# Side chains at a nanobody interface with a helix-turn-helix protein

The target was a helix-turn-helix protein from Hyphomicrobiales.

Target sequence: MSKLTAFAKFRPSSGMTLDAVAEIFNVDRKTILRWETGETPLPLKRMGEFERVTGFPPHELRPDLASIFGPPTSRPSKLEKTA

Starting nanobody, numbered sequentially along the chain: EVQLLESGGGEVQPGGSLRLSCAASGFTISDYFMSWYRQAPGKQREWVSTILPYGITAYAESVKGRFTISRDNAKNTLYLQMSSLRAEDTAVYYCAASDSTKGGPEGGGGRYASYWGQGTLVTVKP

In silico complex, binder last:
């Protein structure tokens, strides 16, 4: 289970069948299972679609790439009141 | 308390229509996976439809084209518009909510529903 991402929670939380989730993403059932187990990482070029469908942010969908998807180490355009 | 209160069930002839409502309190439905399930006498509960936080909908194959899930965020209410009803649609219909998008309760993460309504009976006469 150490390869799990937030995507593993999507189908069980939504109540949808494998076929329904596969239809949403236009892939076969085994692809959904491989994404859920972490056997196959979520493809980067579909990351916007994963976020729109699941509501999970990219850094939770691909935690192995969190430095790419997280906010920059510099201050974001929305100012924080930390200093 | 969290509550989900279904209403709108009743008896209808084949080909008829009903609209089920599920009034939610204690949480904001637009932040949750909201679903309808049904359980016919002597059968296991089956998934009917889900609406996702950003508005994507999905349906079981047996109800596609006949049922429409929707929500009214201002009223905090989930709906199921059922049309072209058939005898096999006879069941108790349940509203359900999952809070996994908000990090769900410990030990409850991955559960497909955290809250359930009491159910409302839909009977389609033979």
């Amino acid at each position: 289970m150490s390869k799990l991402t937030a995507f593993a929670k999507f189908r069980p939380s939504s109540g949808m069948t494998l076929d329904a989730v596969a239809e949403i993403f236009n892939v076969d059932r085994k692809t959904i299972l491989r994404w859920e187990t972490g056997e196959t990482p979520l493809p980067l070029k579909r990351m916007g679609e994963f976020e729109r469908v699941t509501g999970f942010p990219p850094h939770e969908l691909r935690p192995d790439l969190a430095s790419i998807f997280g906010p920059p180490t510099s201050r974001p355009s929305k100012l924080e009141k930390t200093a | 308390e969290v509550q989900l209160l279904e209403s709108g069930g009743g008896e209808v002839q084949p080909g008829g229509s009903l609209r089920l409502s599920c009034a939610a309190s204690g949480f904001t439905i637009s932040d949750y996976f909201m679903s309808w399930y049904r359980q016919a006498p002597g059968k296991q509960r089956e998934w009917v439809s889900t609406i996702l936080p950003y508005g994507i909908t999905a349906y079981a194959e047996s109800v596609k084209g006949r049922f429409t899930i929707s929500r009214d965020n201002a009223k905090n209410t989930l709906y199921l518009q059922m049309s072209s009803l058939r005898a096999e649609d006879t069941a108790v219909y349940y509203c359900a909510a999952s809070d996994s998008t908000k990090g769900g309760p410990e030990g409850g993460g991955g559960r497909y529903a955290s809250y359930w309504g009491q159910g409302t009976l839909v009977t389609v006469k033979p």

All structures and binding effects here are model predictions, and experiments might show something different.

## CDR1 and CDR2 around target F10 to M16

The first mutant combined F33Q in CDR1 with I56M in CDR2. In the starting nanobody, F33 lay against target F10, S13 and S14, while I56 rested on target V53. Predicted target engagement fell sharply, and the mutant could not be placed on the target with confidence. Losing an aromatic ring and a branched hydrophobic side chain probably weakened the packing, though their effects could not be separated.

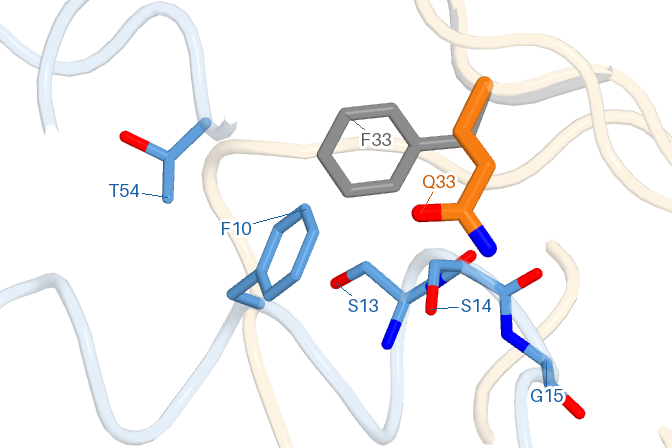
F33Q overlaid on the earlier pose near target F10, S13 and S14, with the old side chain gray, the new one orange and target residues blue. The close-ups each come from a single predicted structure, whose polar contacts are dashed; the text follows the consensus of the predictions, so the two can differ.

The nanobody was next altered by A58I, at a CDR2 alanine that touched target M16. Its modelled grip loosened greatly, and no reliable binding pose emerged. Isoleucine ordinarily suits a methionine neighbor, so the likely difficulty was a lack of room for its branched side chain.

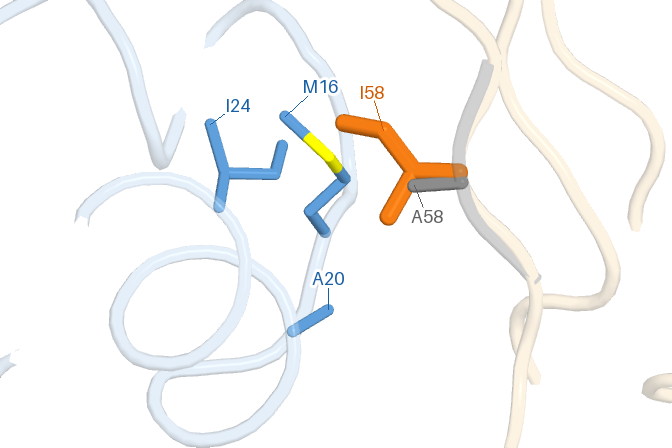
A58I overlaid on the earlier pose beside target M16, A20 and I24.

F33Y added a hydroxyl to the ring that met target F10, S13 and S14. This mutant was predicted to gain affinity and became the parent sequence, the basis for further substitutions. Y33 kept those contacts and also reached target T54, packing against it and hydrogen bonding to its backbone. Tyrosine apparently supplied a polar anchor without sacrificing the fit of the ring.

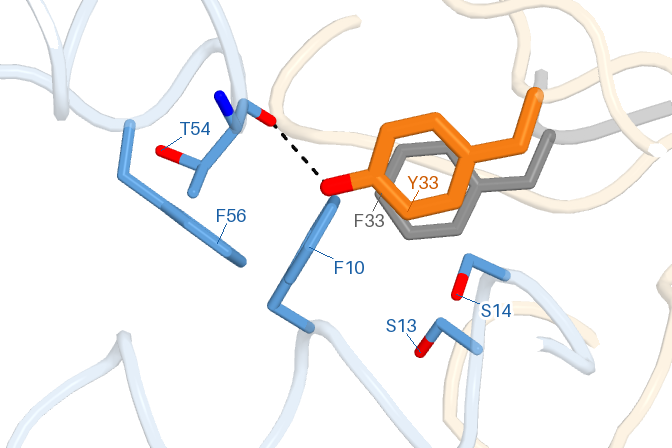
F33Y among target F10, S13, S14 and T54.

Y33N replaced that tyrosine, while S100Y enlarged a CDR3 serine that grazed target F56. Introducing the pair lowered predicted affinity steeply. The nanobody shifted on the target, with N33 touching only target S14 and Y100 lying against target S13 and F56. The new ring in CDR3 seemingly could not stand in for the one removed from CDR1, although neither substitution was tested alone.

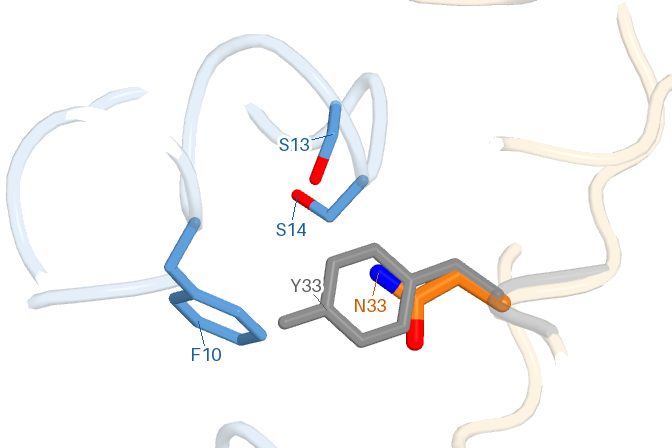
Y33N near target F10, S13 and S14, with the old binder overlaid on the new pose.

## The loops facing target S13 and R52 to F56

A58G and T101G removed two side chains, an alanine that touched target M16 and a CDR3 threonine that sat against target G55 and F56. Computed binding went up, and both substitutions entered the parent sequence. G58 only brushed target M16, while G101 formed a hydrogen bond from backbone to backbone with target T54. Binder T50 now packed against target M16, and binder K102 made a main-chain bond with target G55. The glycines may together have let the chains approach more closely.

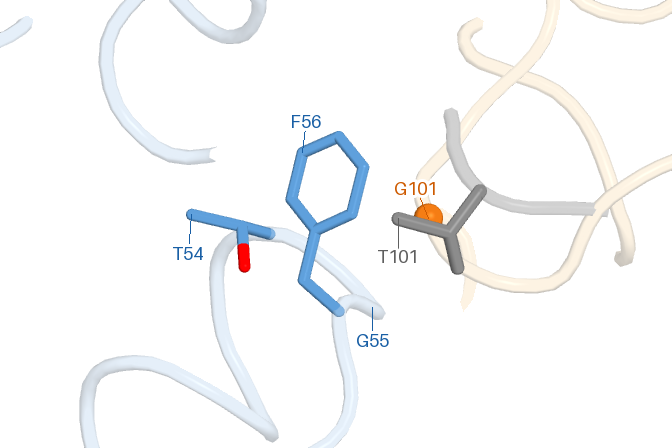
T101G beside target T54, G55 and F56, with the old binder overlaid on the new pose.

Y54W and Y112W exchanged a CDR2 tyrosine lying on target R52 and a CDR3 tyrosine then lying on target K9. The predicted effect was reduced engagement relative to the parent sequence. W54 still met target R52, but W112 found no lasting partner. The contacts of binder T50 with target M16 and binder K102 with target G55 also disappeared, suggesting that the larger rings disturbed the wider fit.

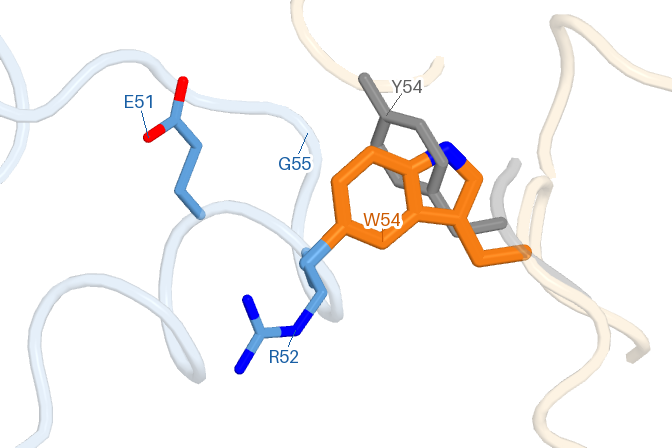
Y54W beside target E51, R52 and G55.

CDR1 was then altered by Y33L and S35H. Y33 had spanned target F10, S13, S14 and T54, and S35 had hydrogen bonded to the backbone of target S14. The expected grip was far looser, with no dependable pose to inspect. Leucine cannot supply tyrosine's hydrogen bond, and histidine may be too large for the serine's place, so either could have contributed.

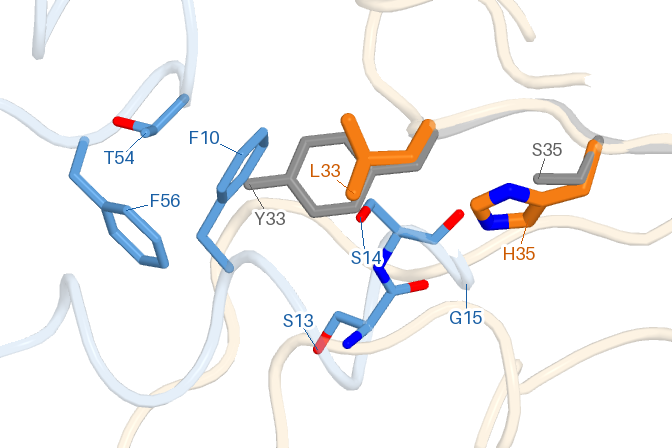
Y33L and S35H overlaid on the earlier pose near target F10, S13, S14 and T54.

P53V changed a CDR2 proline with no stable target contact, and D99P changed a CDR3 aspartate that skimmed target S13. The mutant gained predicted affinity, and both substitutions were carried forward. Binder V53 lightly touched target T54 and G55, while the backbone of P99 hydrogen bonded to target S13. Proline restricts the main chain and may have held it in a bonding position, but the valine's share of the gain remained unknown.

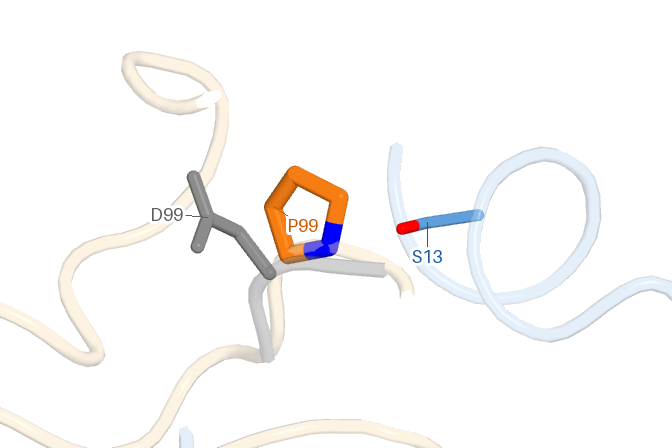
D99P next to target S13.

Y33F removed the hydroxyl from the residue bonded to target T54, and S35D put a carboxylate in place of the serine bonded to target S14. Introducing both lowered computed affinity severely and left the pose uncertain. The earlier comparison at position 33 had already favored tyrosine over phenylalanine. Aspartate may have added a further cost, since burying a charge is unfavorable and it cannot donate a hydrogen bond as serine's hydroxyl does.

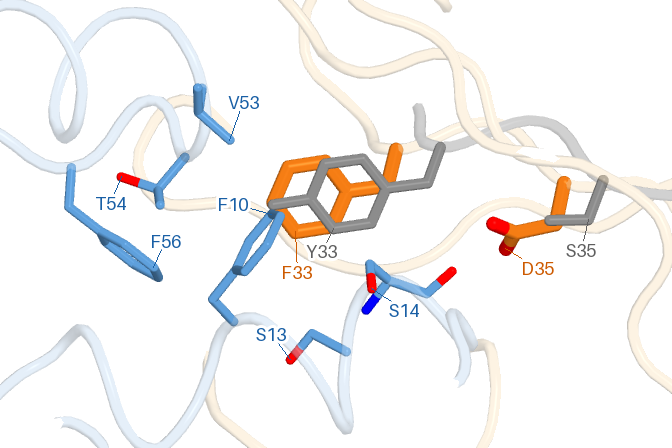
Y33F and S35D with target F10, S13, S14 and T54.

## CDR3 beside target T54 to E60

G101R placed a long, charged side chain on the glycine whose backbone bonded to target T54. Predicted binding went down. R101 leaned on target F56 and formed a salt bridge with target E60, and binder T50 gained packing against target S14. However, the bond to target T54 was lost, as was the one between binder P99 and target S13. The salt bridge apparently did not repay those losses.

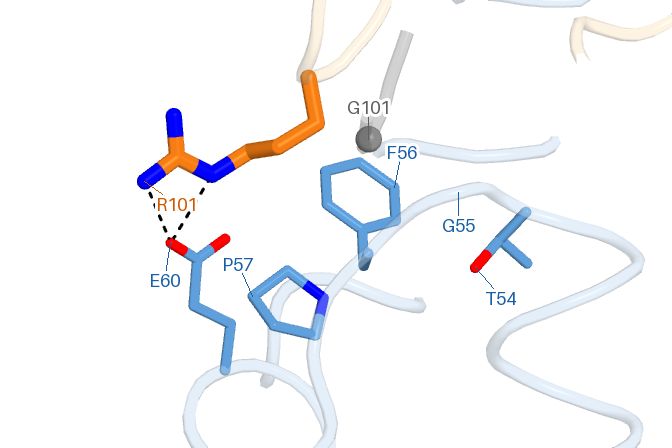
G101R near target T54, F56 and E60.

G101Y put an aromatic ring on the same glycine opposite target T54. Modelled engagement was reduced compared with the parent sequence. Y101 spread over target F56, P57 and E60, while binder T50 and Y54 picked up target S14 and G55, respectively. The same backbone bonds vanished as with arginine, suggesting that they mattered more than added contact surface.

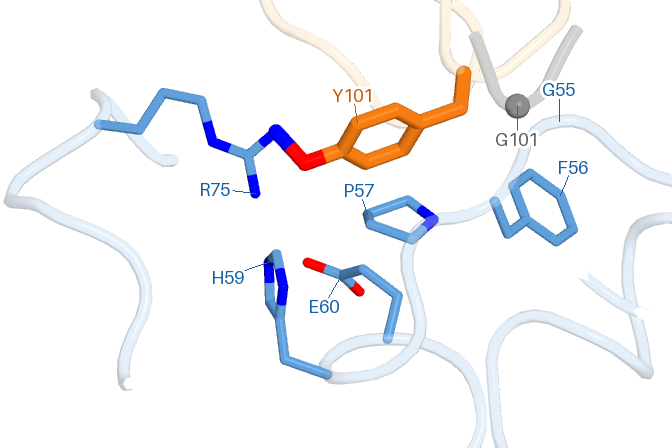
G101Y near target F56, P57 and E60, with the old binder overlaid on the new pose.

With G101S, the glycine bonded to target T54 received a small polar side chain. The predicted grip loosened. S101 hydrogen bonded to the backbone of target G55 and touched target F56, but the loop again gave up its backbone bonds to target T54 and S13. Even a small side chain seemed to disrupt the arrangement, perhaps because glycine adopts backbone angles that other residues resist.

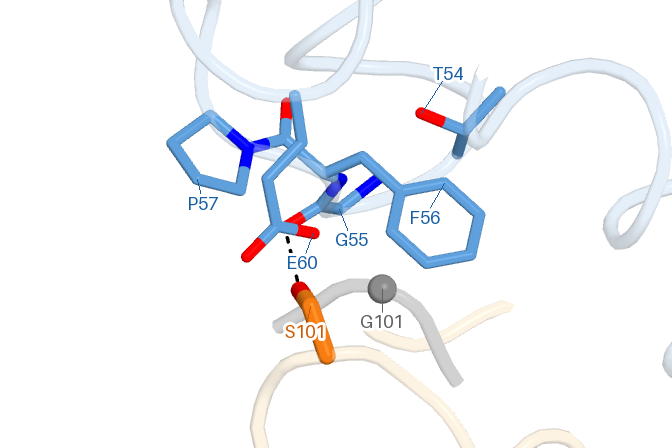
G101S beside target T54, G55 and F56.

## Contacts around target S13, S14 and R52

S98I replaced a CDR3 serine that hydrogen bonded to the backbone of target S13, and G101A added a methyl group to the glycine paired with target T54. This mutant was predicted to lose a great deal of affinity. I98 rested on target S13 and A101 on target F56, but neither kept its hydrogen bond. Binder P99 lost its bond too, and binder T50 moved its packing from target M16 to S14. Nonpolar contact was probably a poor replacement for this polar network.

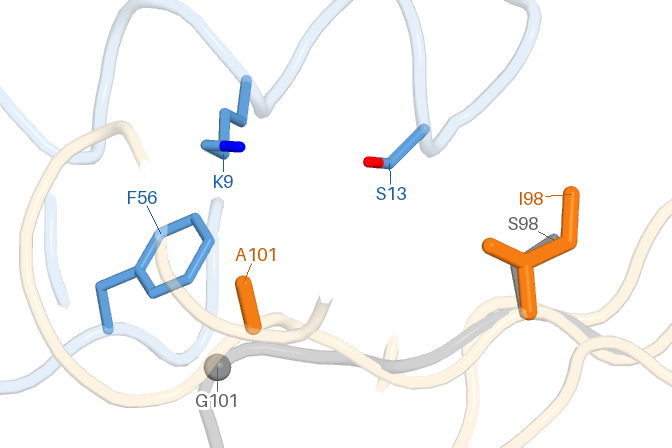
S98I and G101A near target K9, S13 and F56, with the old binder overlaid on the new pose.

Y33V shortened the CDR1 residue that bridged target F10, S13, S14 and T54. Introducing it lowered expected affinity drastically. V33 reached only target S14, and binder P99 no longer bonded to target S13. As a single substitution, it supported what the paired changes had hinted, that this site favors the reach and flat surface of an aromatic ring.

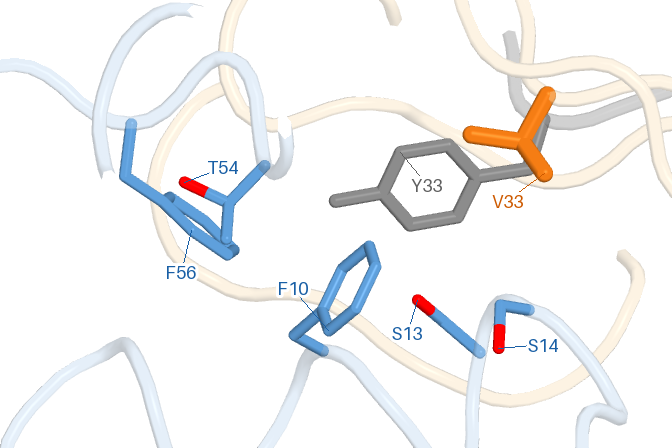
Y33V among target F10, S13, S14 and T54.

S98D and P99A changed neighboring CDR3 residues that both hydrogen bonded to target S13. Computed binding went far down. D98 merely packed against that serine, and A99 hardly reached it. Binder G101 also lost its bond to target T54, and binder T50 traded packing on target M16 for S14. As with the substitutions at position 101, a local change spread along the loop, implying that its bonds depended on one another.

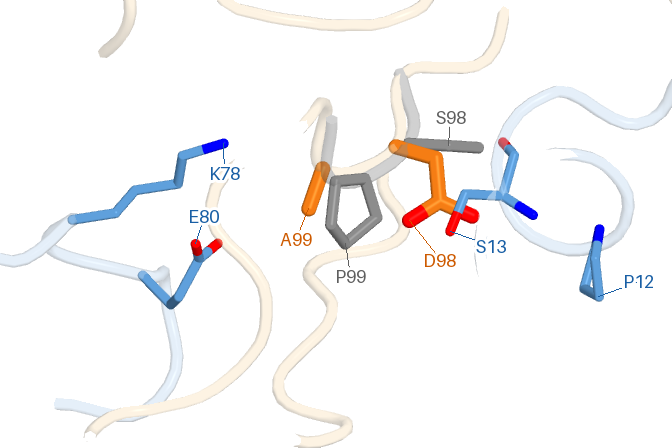
S98D and P99A near target P12 and S13, with the old binder overlaid on the new pose.

Y54R replaced the tyrosine lying against target R52, and G108P replaced a CDR3 glycine with no persistent target contact. The effect on predicted engagement was a reduction. R54 still lay against target R52, and P108 likewise had no steady partner, so the contacts did not explain the result. Repulsion between the arginines or a stiffer loop were both possible.

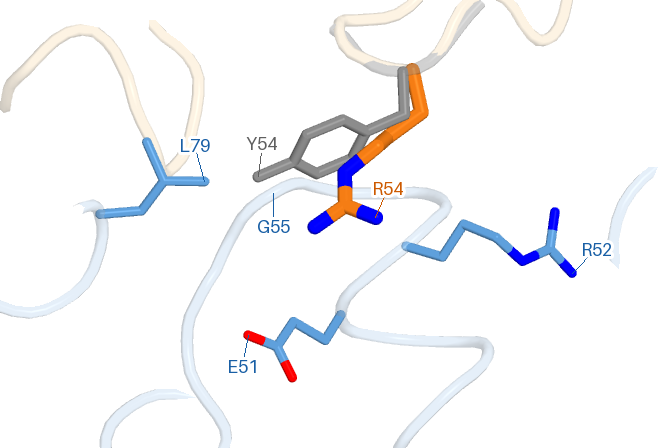
Y54R beside target E51, R52 and G55.

## CDR2 over target M16 and V53

The nanobody was altered by T50Y and S98G. T50 had bonded to the backbone of target S14 and touched target M16, while S98 had bonded to the backbone of target S13. The modelled grip slackened greatly, and no trustworthy pose was found. Tyrosine may have crowded the interface while glycine removed a bonding hydroxyl, but the pair did not reveal which mattered more.

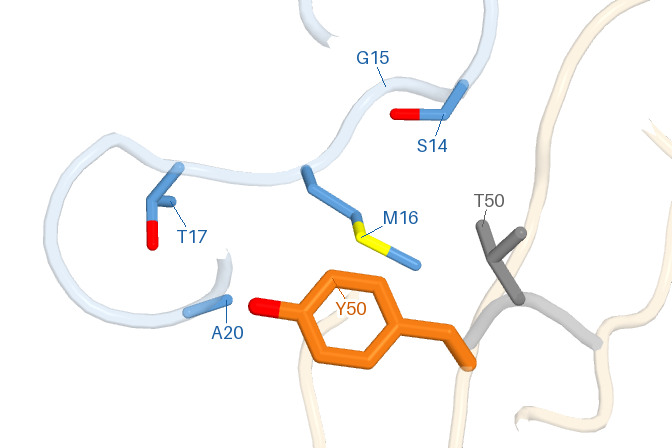
T50Y near target S14, G15 and M16.

G58L put a bulky hydrophobic side chain on the glycine that just brushed target M16. The mutant was expected to lose much of its affinity, and its position on the target was unresolved. Together with A58I, this suggested that the space at position 58 could hold glycine or alanine but little more.

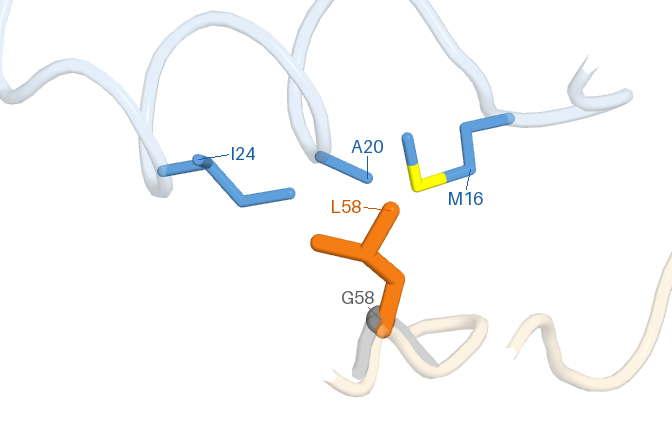
G58L overlaid on the earlier pose beside target M16, A20 and I24.

L52I moved the branch point of a CDR2 side chain nestled among target F10, M16 and V53. Introducing this isomer lowered predicted affinity sharply. I52 kept target F10 and V53 but lost M16, and binder I56 came away from target V53, although binder T50 gained packing on target S14. Since size and hydrophobicity hardly changed, shape was the likely cause.

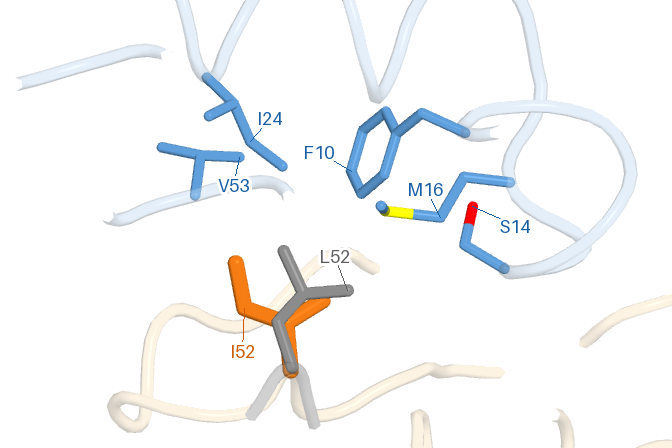
L52I among target F10, M16 and V53.

## The interface as a whole

The best design carried F33Y, P53V, A58G, D99P and T101G. It was predicted to bind far better than the starting nanobody, and its interface was modelled with confidence.

Final sequence: EVQLLESGGGEVQPGGSLRLSCAASGFTISDYYMSWYRQAPGKQREWVSTILVYGITGYAESVKGRFTISRDNAKNTLYLQMSSLRAEDTAVYYCAASPSGKGGPEGGGGRYASYWGQGTLVTVKP

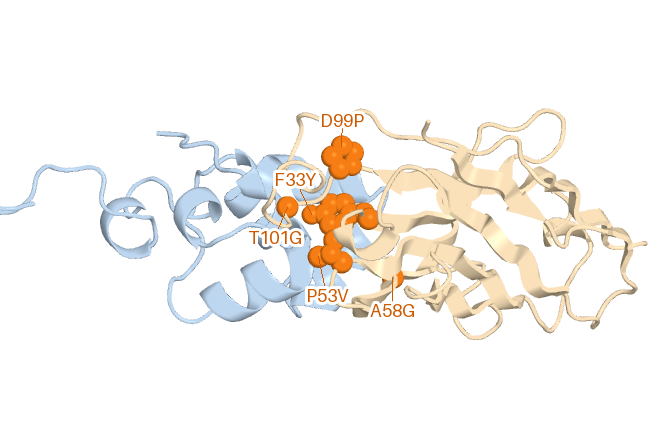
The whole final complex, with the target pale blue, the binder pale orange and side chains that differ from the start shown as orange spheres.

The predictions favored a binder that joins closely fitted packing to hydrogen bonds with the target's backbone. Tyrosine was preferred at binder position 33, where it covered target F10, S13 and S14 and bonded to target T54. Leucine at 52 fitted among target F10, M16 and V53, with binder Y54 on target R52 and binder I56 on target I24, R52 and V53. The small hydroxyl residues S35, T50 and S98 of the binder engaged the backbone of target S13 and S14. In the framework, W47 covered target G15, M16, T17 and A20, and K64 formed a salt bridge with target E23, though neither was varied.

In CDR3, the predictions favored glycine at 101 for its backbone bond to target T54. Proline at 99 was favored in combination with valine at 53, and position 58 did best when kept very small. The models argued against bulk at 58, isoleucine at 52, loss of the ring at 33 and every side chain tried at 101. Paired substitutions also cautioned against replacing the small hydroxyl residues. Extra packing or a new salt bridge did not raise predicted affinity when it came at the cost of the CDR3 backbone bonds.